Mutational variants of an antibody Fv against a RusA family endodeoxyribonuclease

The target is a RusA family crossover junction endodeoxyribonuclease from Actinomycetes, possibly a single domain of the full protein. Enzymes of this family cut the branched DNA junctions that form during recombination. The binder is an antibody Fv, whose heavy and light chains are called HC and LC. The structures and the outcomes described here are all computed by a model, not measured in a laboratory, and whether any of these designs binds is unknown.

Target sequence: MTTFFVPGRPTAQGSKRHVGGGRMIEASIYLKPWRKTIAEVATHHRARDAALFPDQALAVDLEFVVNRPKYAIGKLLPAIKRSTGDIDKLTRAVLDGLTGICYRDDSQVTALTARKRLAAPGEETGVWITYRRDNTHLEQDTPCVTPPSAATASPPPSPTTTPVP
Starting Fv, heavy chain then light chain: VH: EVQLQQSGAELARPGASVKLSCKASGYNFSVEYMQWVKQRPGQGLEWIGAIFALNDWIRYIQNFKGKATLTADKSSSTAYMQLSSLASEDSAVYYCARELQIDRRTIVDYWGQGTSVTVSS VL: DIVMTQSPASLSMAIGEKVTIRCITSTDISDILNWYQQKPGEPPKLLISEASKLEPGVPSRFSSSGYGTDFVFTIENMLSEDVADYYCLQTHSGLLTFGGGTKLEIK

Here is the predicted structure of the unmutated complex.
């Protein structure tokens, strides 16, 4: 399990605009520098932690720390303003930045969590990245919450639970 | 093997500026924070700020905003701190120190030898 | 802002005695606290990281414990070479705050 912080301005990926001829380009000028920072910091930590195997399933946990505006100082507020970015687009930028470094292909990411919050006072903005092997496929199948009692005529749900990544 | 070599002592007049340097070796300079700390004679340690050289991400504690300016040169693995509008209270030893990140924890593990700044009229 | 209260500010101990220094924080910093020794004319030296982890080469007579807001640093069987200033440092949330320091002297 490897955890590290990438300082900077978390930047959304997937905001496109047309430039003619059916082509699309990324709309944010901040994205490329952000992805470069992710890649270089991840390379540093991968080399120190002896890189994961390229054919393994991985779990990735992301914690985005975004700028706290002046009117939120001293308040317990969520990071919901549009300027903080959509969490799925922020996640896309990070997953693409880790490709070829922490894993060969983002299809190897079989479990993903992401959280977005305002920076605490004095806390720098960026993203906490944790990645580890996802061994969920090695666990035994278990019945969901269906009781084994054959005497119950009550409507218990009975499907066999499959692991979710 | 990690070493932080700081520049030599500075003697300056009130109102002048000085630029201190901290040359790092033995680790990847651009992807670890460099911390700066002040210690007045006979006094405790006071944090000034930090720089992440890869993207020039800089933090200052409030009382040093406008007093200290942090920069870094990745190609020479050297961090700099400029102190402006020098006054007698700026007479101190200034340390650079490396912040190592291990998981969610940070450790300030290696310190430079310190640079003495003396402000006299 | 995190306030670090370090006590005592000065301490005189005889060789062989037990030294106890405390740091109290204004907010929960988990175990993200370090202890430093500083001898005259020298930079601070890291002794203990993560509130309790002894750094390589540090004698076992040094120890520390604590979690959250209350941290204790101990020297068992003080030696003359332990005369120094001691500081706690928190690095939680990327802010650095030093305790006020403890001057340790031989009685």
């Amino acid at each position: 399990m490897t955890t590290f912080f990438v300082p900077g301005r978390p930047t959304a990926q997937g905001s496109k605009r047309h430039v003619g001829g059916g082509r699309m380009i990324e709309a944010s000028i901040y994205l490329k520098p952000w992805r470069k920072t992710i890649a270089e910091v991840a390379t540093h930590h991968r080399a120190r932690d002896a890189a994961l195997f390229p054919d393994q399933a991985l779990a990735v946990d992301l914690e985005f720390v975004v700028n706290r505006p002046k009117y939120a100082i001293g308040k317990l507020l969520p990071a919901i303003k549009r300027s903080t970015g959509d969490i799925d687009k922020l996640t896309r930028a990070v997953l693409d930045g880790l490709t070829g470094i922490c894993y060969r292909d983002d299809s190897q990411v079989t479990a993903l969590t992401a959280r977005k919050r305002l920076a605490a006072p004095g806390e720098e903005t960026g993203v906490w990245i944790t990645y580890r092997r996802d061994n969920t496929h090695l666990e035994q199948d278990t019945p969901c919450v269906t009781p084994p009692s054959a005497a119950t005529a009550s409507p218990p749900p009975s499907p066999t639970t499959t692991p979710v990544p | 093997e990690v070493q932080l070599q700081q520049s030599g002592a500075e003697l300056a007049r009130p109102g002048a500026s000085v630029k201190l340097s901290c040359k790092a070796s033995g680790y990847n300079f651009s992807v670890e924070y460099m911390q700066w700390v002040k210690q007045r004679p006979g006094q405790g340690l006071e944090w000034i700020g930090a720089i992440f050289a890869l993207n020039d991400w800089i933090r200052y504690i409030q009382n040093f905003k406008g007093k200290a300016t942090l920069t870094a040169d990745k190609s020479s693995s050297t961090a700099y701190m400029q102190l402006s509008s020098l006054a007698s209270e700026d007479s101190a030893v200034y340390y650079c120190a490396r912040e190592l990140q291990i998981d969610r924890r940070t450790i300030v593990d290696y310190w430079g030898q310190g640079t003495s700044v003396t402000v006299s009229s | 802002d995190i306030v670090m209260t370090q006590s005592p500010a000065s301490l005189s101990m005889a060789i062989g005695e037990k030294v106890t220094i405390r740091c109290i924080t204004s907010t929960d910093i988990s175990d993200i606290l370090n202890w430093y020794q500083q001898k005259p004319g020298e930079p601070p030296k890291l002794l203990i990281s993560e509130a309790s982890k002894l750094e390589p080469g540090v004698p076992s007579r040094f120890s520390s414990s604590g979690y959250g807001t209350d941290f204790v640093f101990t020297i068992e069987n003080m030696l003359s070479e332990d005369v120094a200033d001691y500081y706690c440092l928190q690095t939680h949330s990327g802010l650095l705050t030093f305790g006020g320091g403890t001057k340790l002297e031989i009685k």

Residues are numbered sequentially along each chain, not by an antibody scheme. The site on the target combines a helical face (Lys36, Thr37, Glu40, Val41, His44), strand residues (Phe5, Pro7, Glu63, Arg117, Trp128) and loops (Gly8, Arg9, Gly122 to Thr125). It therefore offers greasy and aromatic patches beside several acidic groups. In the starting design, HC Trp57 lies against target Pro7 and Gly8, while HC Arg59 forms a salt bridge with target Glu124. The starting design is the first parent, and each variant is compared with the parent of the moment.

The first variant carries one mutation in CDR-H3, HC glutamine 101 to tyrosine. In the parent, Gln101 packs against target Phe5, and its backbone hydrogen-bonds to target Arg48. Predicted affinity is far lower, and the parent stands. The model finds no reliable placement for Tyr101, and the contacts do not explain why, since an aromatic ring could in principle suit Phe5.

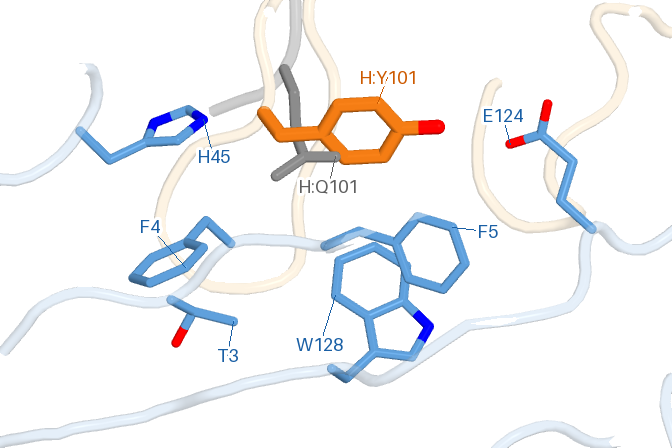
HC glutamine 101 to tyrosine, with the old side chain in gray, the new one in orange and target residues, including Phe5, His45 and Trp128, in blue. The close-ups each come from a single predicted structure, whose polar contacts are dashed; the text goes by what most predictions agree on, which may be fewer bonds.

The next variant changes HC leucine 54 to alanine in CDR-H2. Leu54 packs on target Thr37 and Glu40. The mutation is predicted to improve binding, and it is carried into the new parent. Ala54 now only grazes Glu40, but HC Val31 gains packing on Glu40 and Val41, and HC Lys74 comes near the like-charged Lys36. The smaller side chain possibly leaves room for Val31 to approach the helix.

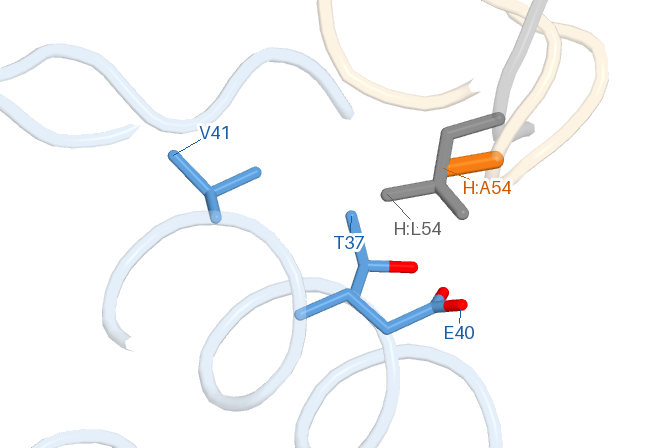
HC leucine 54 to alanine, beside target Thr37, Glu40 and Val41.

Three mutations follow together: HC phenylalanine 52 to aspartate, HC asparagine 55 to tyrosine and HC aspartate 103 to arginine. Phe52 packs on target Pro7 and Val41. The Asn55 side chain hydrogen-bonds to the backbone of Pro7 and packs on Thr37, while Asp103 skims Thr3 and Trp128. The combination is predicted to impair binding severely, so the parent is kept. None of the three new residues is placed with confidence. A charged aspartate is probably a poor replacement for a ring facing Pro7 and Val41, though the mutations cannot be judged separately.

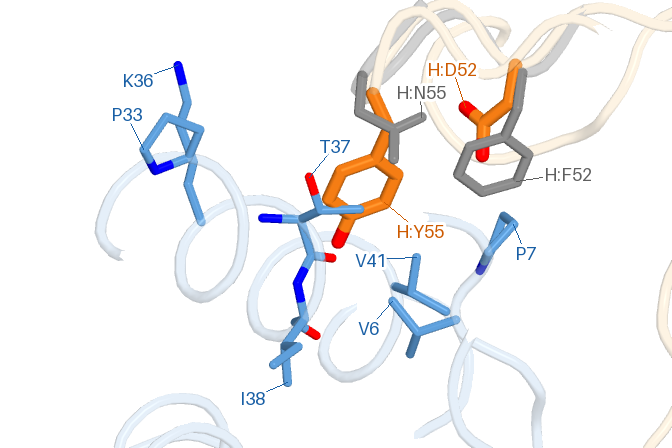
HC asparagine 55 to tyrosine and phenylalanine 52 to aspartate, laid onto the parent's pose near target Pro7, Thr37 and Val41.

Another triple variant combines HC asparagine 55 to lysine, HC arginine 104 to tyrosine and LC serine 93 to aspartate. Asn55 makes the contacts just described. Arg104 forms a salt bridge with target Glu63 and packs on Trp128, and LC Ser93 lies at the edge of Gly122, Glu123 and Glu124. Predicted affinity drops by a wide margin, and the parent is unchanged. The modelled interface is uncertain at all three positions. One likely contributor is that tyrosine cannot supply the positive charge that faces Glu63.

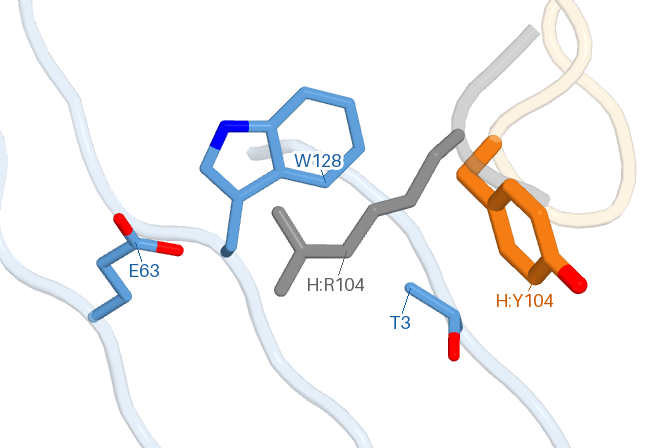
HC arginine 104 to tyrosine, laid onto the parent's pose beside target Thr3, Glu63 and Trp128.

In the following variant, HC serine 30 becomes leucine, HC phenylalanine 52 becomes tryptophan and HC arginine 104 becomes serine. Ser30 has only marginal contact with target Glu40; Phe52 and Arg104 hold the positions already given. Binding is again predicted to be much weaker, and none of these mutations is retained. The new side chains have no dependable pose. Serine, like tyrosine, lacks the charge to pair with Glu63, but the larger ring at 52 or the leucine at 30 may matter as much.

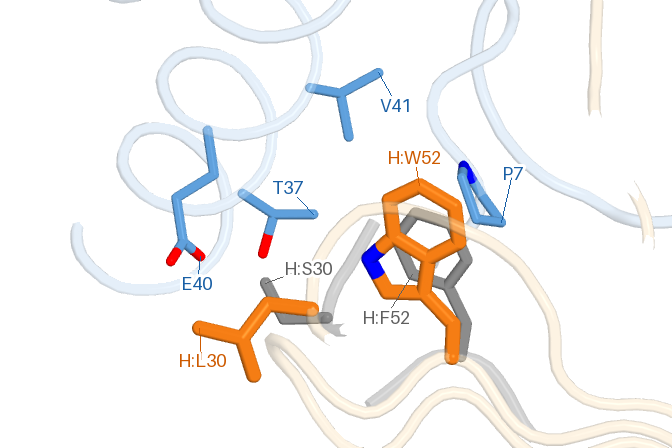
HC phenylalanine 52 to tryptophan and serine 30 to leucine, laid onto the parent's pose near target Pro7, Glu40 and Val41.

A further variant joins HC tryptophan 57 to phenylalanine, HC arginine 104 to proline and LC serine 93 to arginine. Trp57 packs on target Pro7 and Gly8, Arg104 bridges to Glu63, and LC Ser93 sits lightly against the 122 to 124 loop. Predicted affinity is far lower, and the parent remains. No trustworthy contacts can be read for the replacements. Proline also removes the charge opposite Glu63, which may contribute, but the group does not show which mutation is responsible.

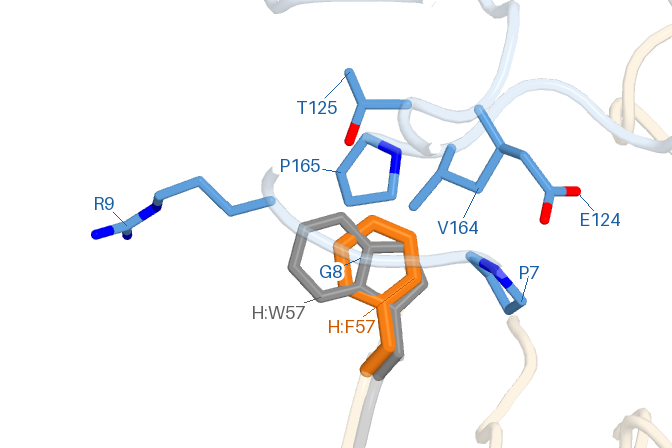
HC tryptophan 57 to phenylalanine, with target Pro7, Gly8, Arg9 and Glu124 among the residues drawn.

HC glutamine 101 to tyrosine is now made in the parent that carries Ala54. Here Gln101 packs on target Phe4, Phe5 and His45, and its side chain hydrogen-bonds to the backbone of Phe5. The mutation is predicted to impair binding strongly, and Gln101 stays. Tyr101 has no settled position in the model. Loss of the glutamine's polar contact may play a part, but the contacts do not settle the matter.

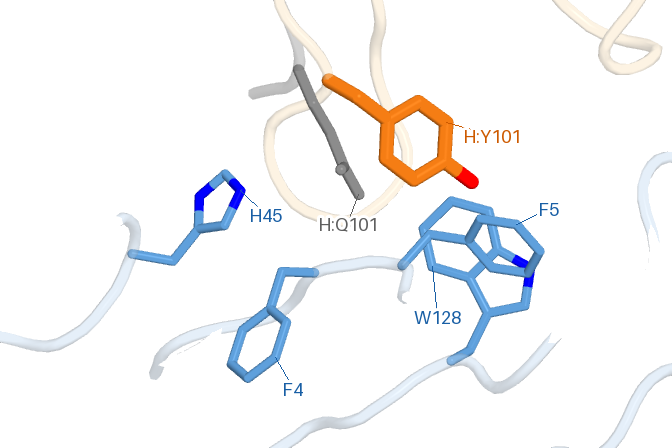
HC glutamine 101 to tyrosine in the Ala54 parent, laid onto the parent's pose near target Phe4, Phe5, His45 and Trp128.

The next mutation, HC phenylalanine 52 to isoleucine, stands alone. Phe52 packs on target Pro7 and Val41. Predicted affinity falls steeply, and phenylalanine is kept. The model does not place Ile52 confidently. Isoleucine is greasy too, so hydrophobicity alone seems insufficient; the missing aromatic ring is a plausible reason.

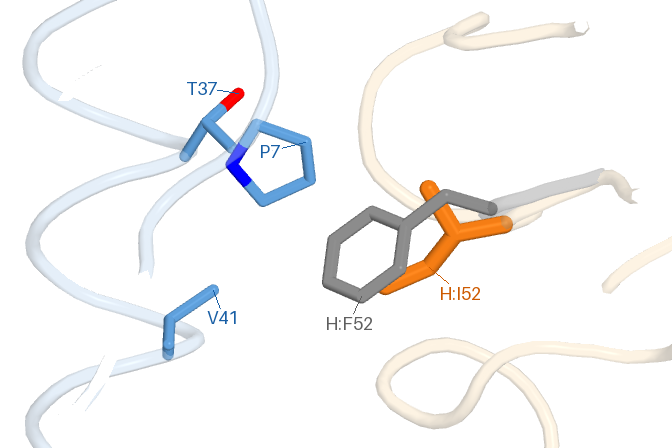
HC phenylalanine 52 to isoleucine, laid onto the parent's pose beside target Pro7, Thr37 and Val41.

HC aspartate 103 to glycine is also tested singly. Asp103, in CDR-H3, makes only slight contact with target Thr3 and Trp128. Predicted affinity is higher, and Gly103 joins Ala54 in the parent. Gly103 still touches little: Thr3, Phe4 and Trp128. These contacts hardly account for the gain, although the lost negative charge had no evident partner there.

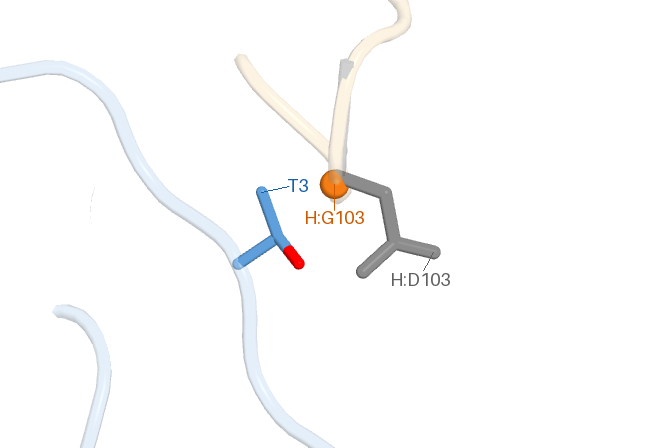
HC aspartate 103 to glycine, beside target Thr3.

In CDR-H1, HC glutamate 32 is changed to phenylalanine. Glu32 hydrogen-bonds to and packs on target His44, and forms a salt bridge with Arg48. Predicted affinity is essentially unchanged, so the parent is not replaced. Phe32 keeps the packing on His44 but gives up both polar links; aromatic packing perhaps offsets their loss.

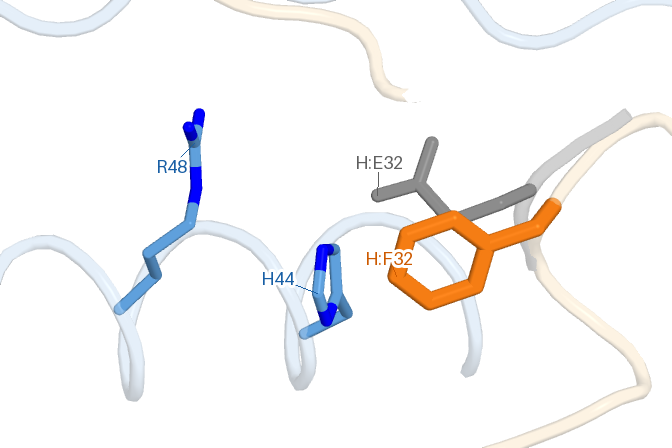
HC glutamate 32 to phenylalanine, beside target His44 and Arg48.

The next variant contains HC tyrosine 33 to phenylalanine, LC serine 52 to threonine and LC glycine 94 to alanine. Tyr33 packs on target Pro7 and Glu124 and hydrogen-bonds to Glu124. LC Ser52 has no steady contact, and LC Gly94 just reaches Glu124. Binding is predicted to be about as strong as before, and the parent holds. Phe33 retains the packing without the hydrogen bond, while LC Ala94 packs on Glu124 and pairs backbone to backbone with Gly122. HC Lys74 gains a salt bridge with Glu40, and HC Gln101 loses its packing on His45. Gains and losses may simply cancel.

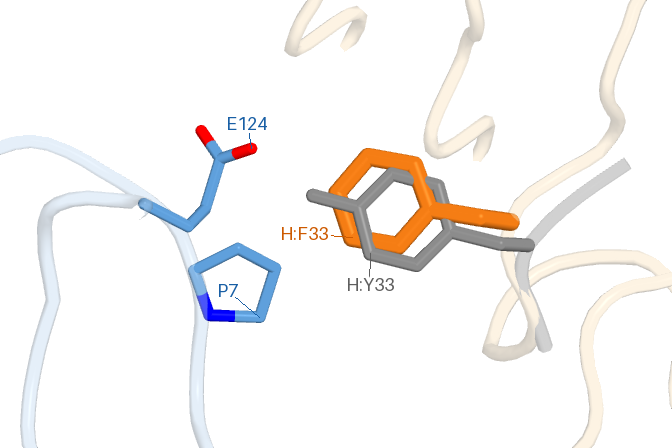
HC tyrosine 33 to phenylalanine, beside target Pro7 and Glu124.

HC glutamine 101 to tyrosine is then made in the parent with Ala54 and Gly103. Gln101 packs on target Phe4, Phe5 and His45, with a hydrogen bond from its backbone to Arg48. The predicted loss of affinity is large, and the parent stays as it is. Tyr101 is once more without a confident pose, and the contacts offer no clear cause.

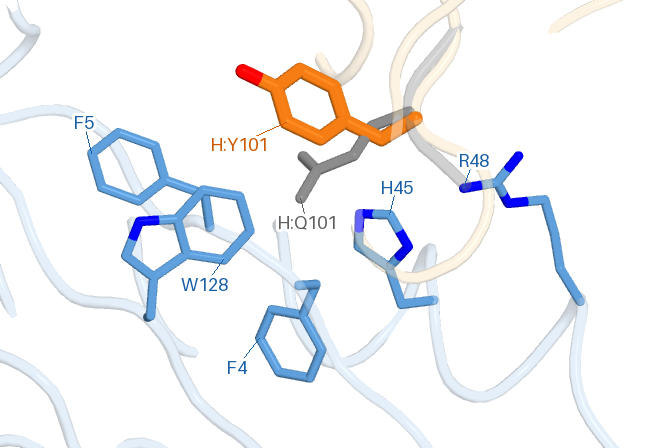
HC glutamine 101 to tyrosine in the parent with Ala54 and Gly103, laid onto the parent's pose near target Phe5, His45, Arg48 and Trp128.

HC glutamate 32 to phenylalanine, HC tyrosine 33 to phenylalanine and LC glycine 94 to alanine are next combined. The old residues make the contacts described above, with His44 and Arg48, with Pro7 and Glu124, and with the edge of Glu124. Together they are predicted to improve binding, and all three enter the parent. The pose shifts. Phe32 packs on His44, Phe33 on Pro7, Glu124 and Pro165, and LC Ala94 pairs with the Gly122 backbone. Lys74 bridges to Glu40, whereas HC Gln101 and LC Leu95 lose packing. Two adjacent aromatic rings may suit this surface, but the gain belongs to the set.

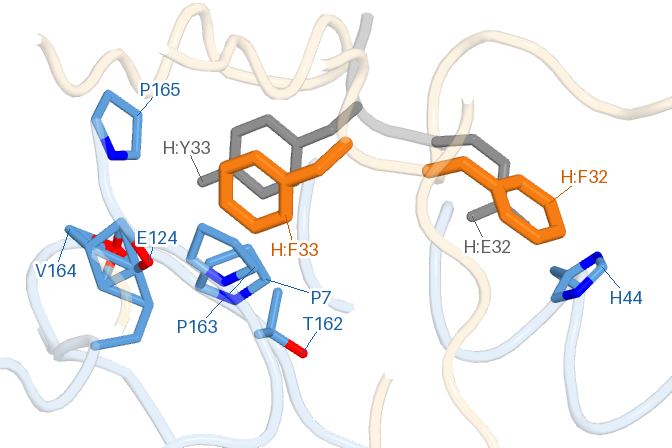
HC tyrosine 33 and glutamate 32, both to phenylalanine, near target Pro7, His44, Glu124 and Pro165.

The last variant combines HC glutamine 101 to tyrosine, HC threonine 106 to arginine and LC leucine 95 to tyrosine. In this parent Gln101 only brushes target Phe4, Phe5, His45 and Trp128, and neither Thr106 nor LC Leu95 has a steady contact. Predicted affinity is higher, and all three mutations are kept. The pose shifts again: Tyr101 packs on Phe5 and Trp128, LC Tyr95 packs on Gly122, and Arg106 comes just within reach of Glu124. Tyrosine probably fills space that the glutamine no longer used, though the three effects cannot be separated.

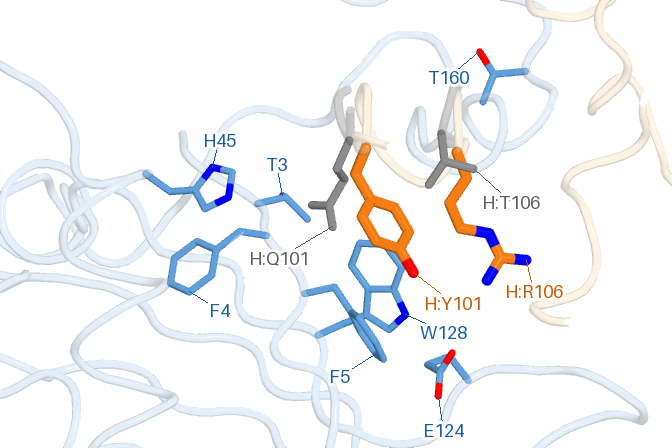
HC glutamine 101 to tyrosine and threonine 106 to arginine, near target Phe5, Glu124 and Trp128.

This variant is the best overall, with a predicted affinity far above that of the starting design. It carries HC Phe32, Phe33, Ala54, Tyr101, Gly103 and Arg106, and LC Ala94 and Tyr95.

Final Fv, heavy chain then light chain: VH: EVQLQQSGAELARPGASVKLSCKASGYNFSVFFMQWVKQRPGQGLEWIGAIFAANDWIRYIQNFKGKATLTADKSSSTAYMQLSSLASEDSAVYYCARELYIGRRRIVDYWGQGTSVTVSS VL: DIVMTQSPASLSMAIGEKVTIRCITSTDISDILNWYQQKPGEPPKLLISEASKLEPGVPSRFSSSGYGTDFVFTIENMLSEDVADYYCLQTHSAYLTFGGGTKLEIK

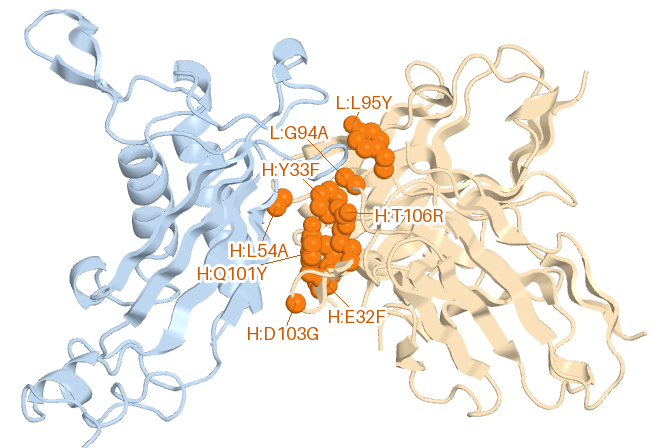
The whole final complex, with the target in pale blue, the binder in pale orange and the side chains that differ from the start as orange spheres.

For this target, the predictions favor an aromatic core flanked by a few well-placed charges. At HC 52 they favor phenylalanine against Pro7 and Val41: isoleucine alone costs much, while aspartate and tryptophan fail only within groups. Phenylalanine at HC 32 and 33 is acceptable without the original polar contacts, and helps as part of a set. A small alanine at HC 54 is favored, as is glycine at HC 103.

Arginine at HC 104, facing Glu63, and at HC 59, facing Glu124, supplies charge where the target is acidic. Every variant that replaces Arg104 does badly, but always alongside other mutations, and Arg59 is never tested. Keeping HC Asn55 and Trp57 is likewise the cautious choice, since their replacements fail only in groups. On the light chain, alanine at 94 and tyrosine at 95 accompany gains near Gly122, without separate proof for either.

HC 101 shows how much context matters. Tyrosine there is predicted to be harmful in three earlier parents, yet it is accepted beside Arg106 and LC Tyr95 once the pose has moved. The predictions therefore advise against removing the ring at HC 52, against giving up the charge opposite Glu63 without good reason, and against assuming that a mutation rejected in one parent will fail in every other.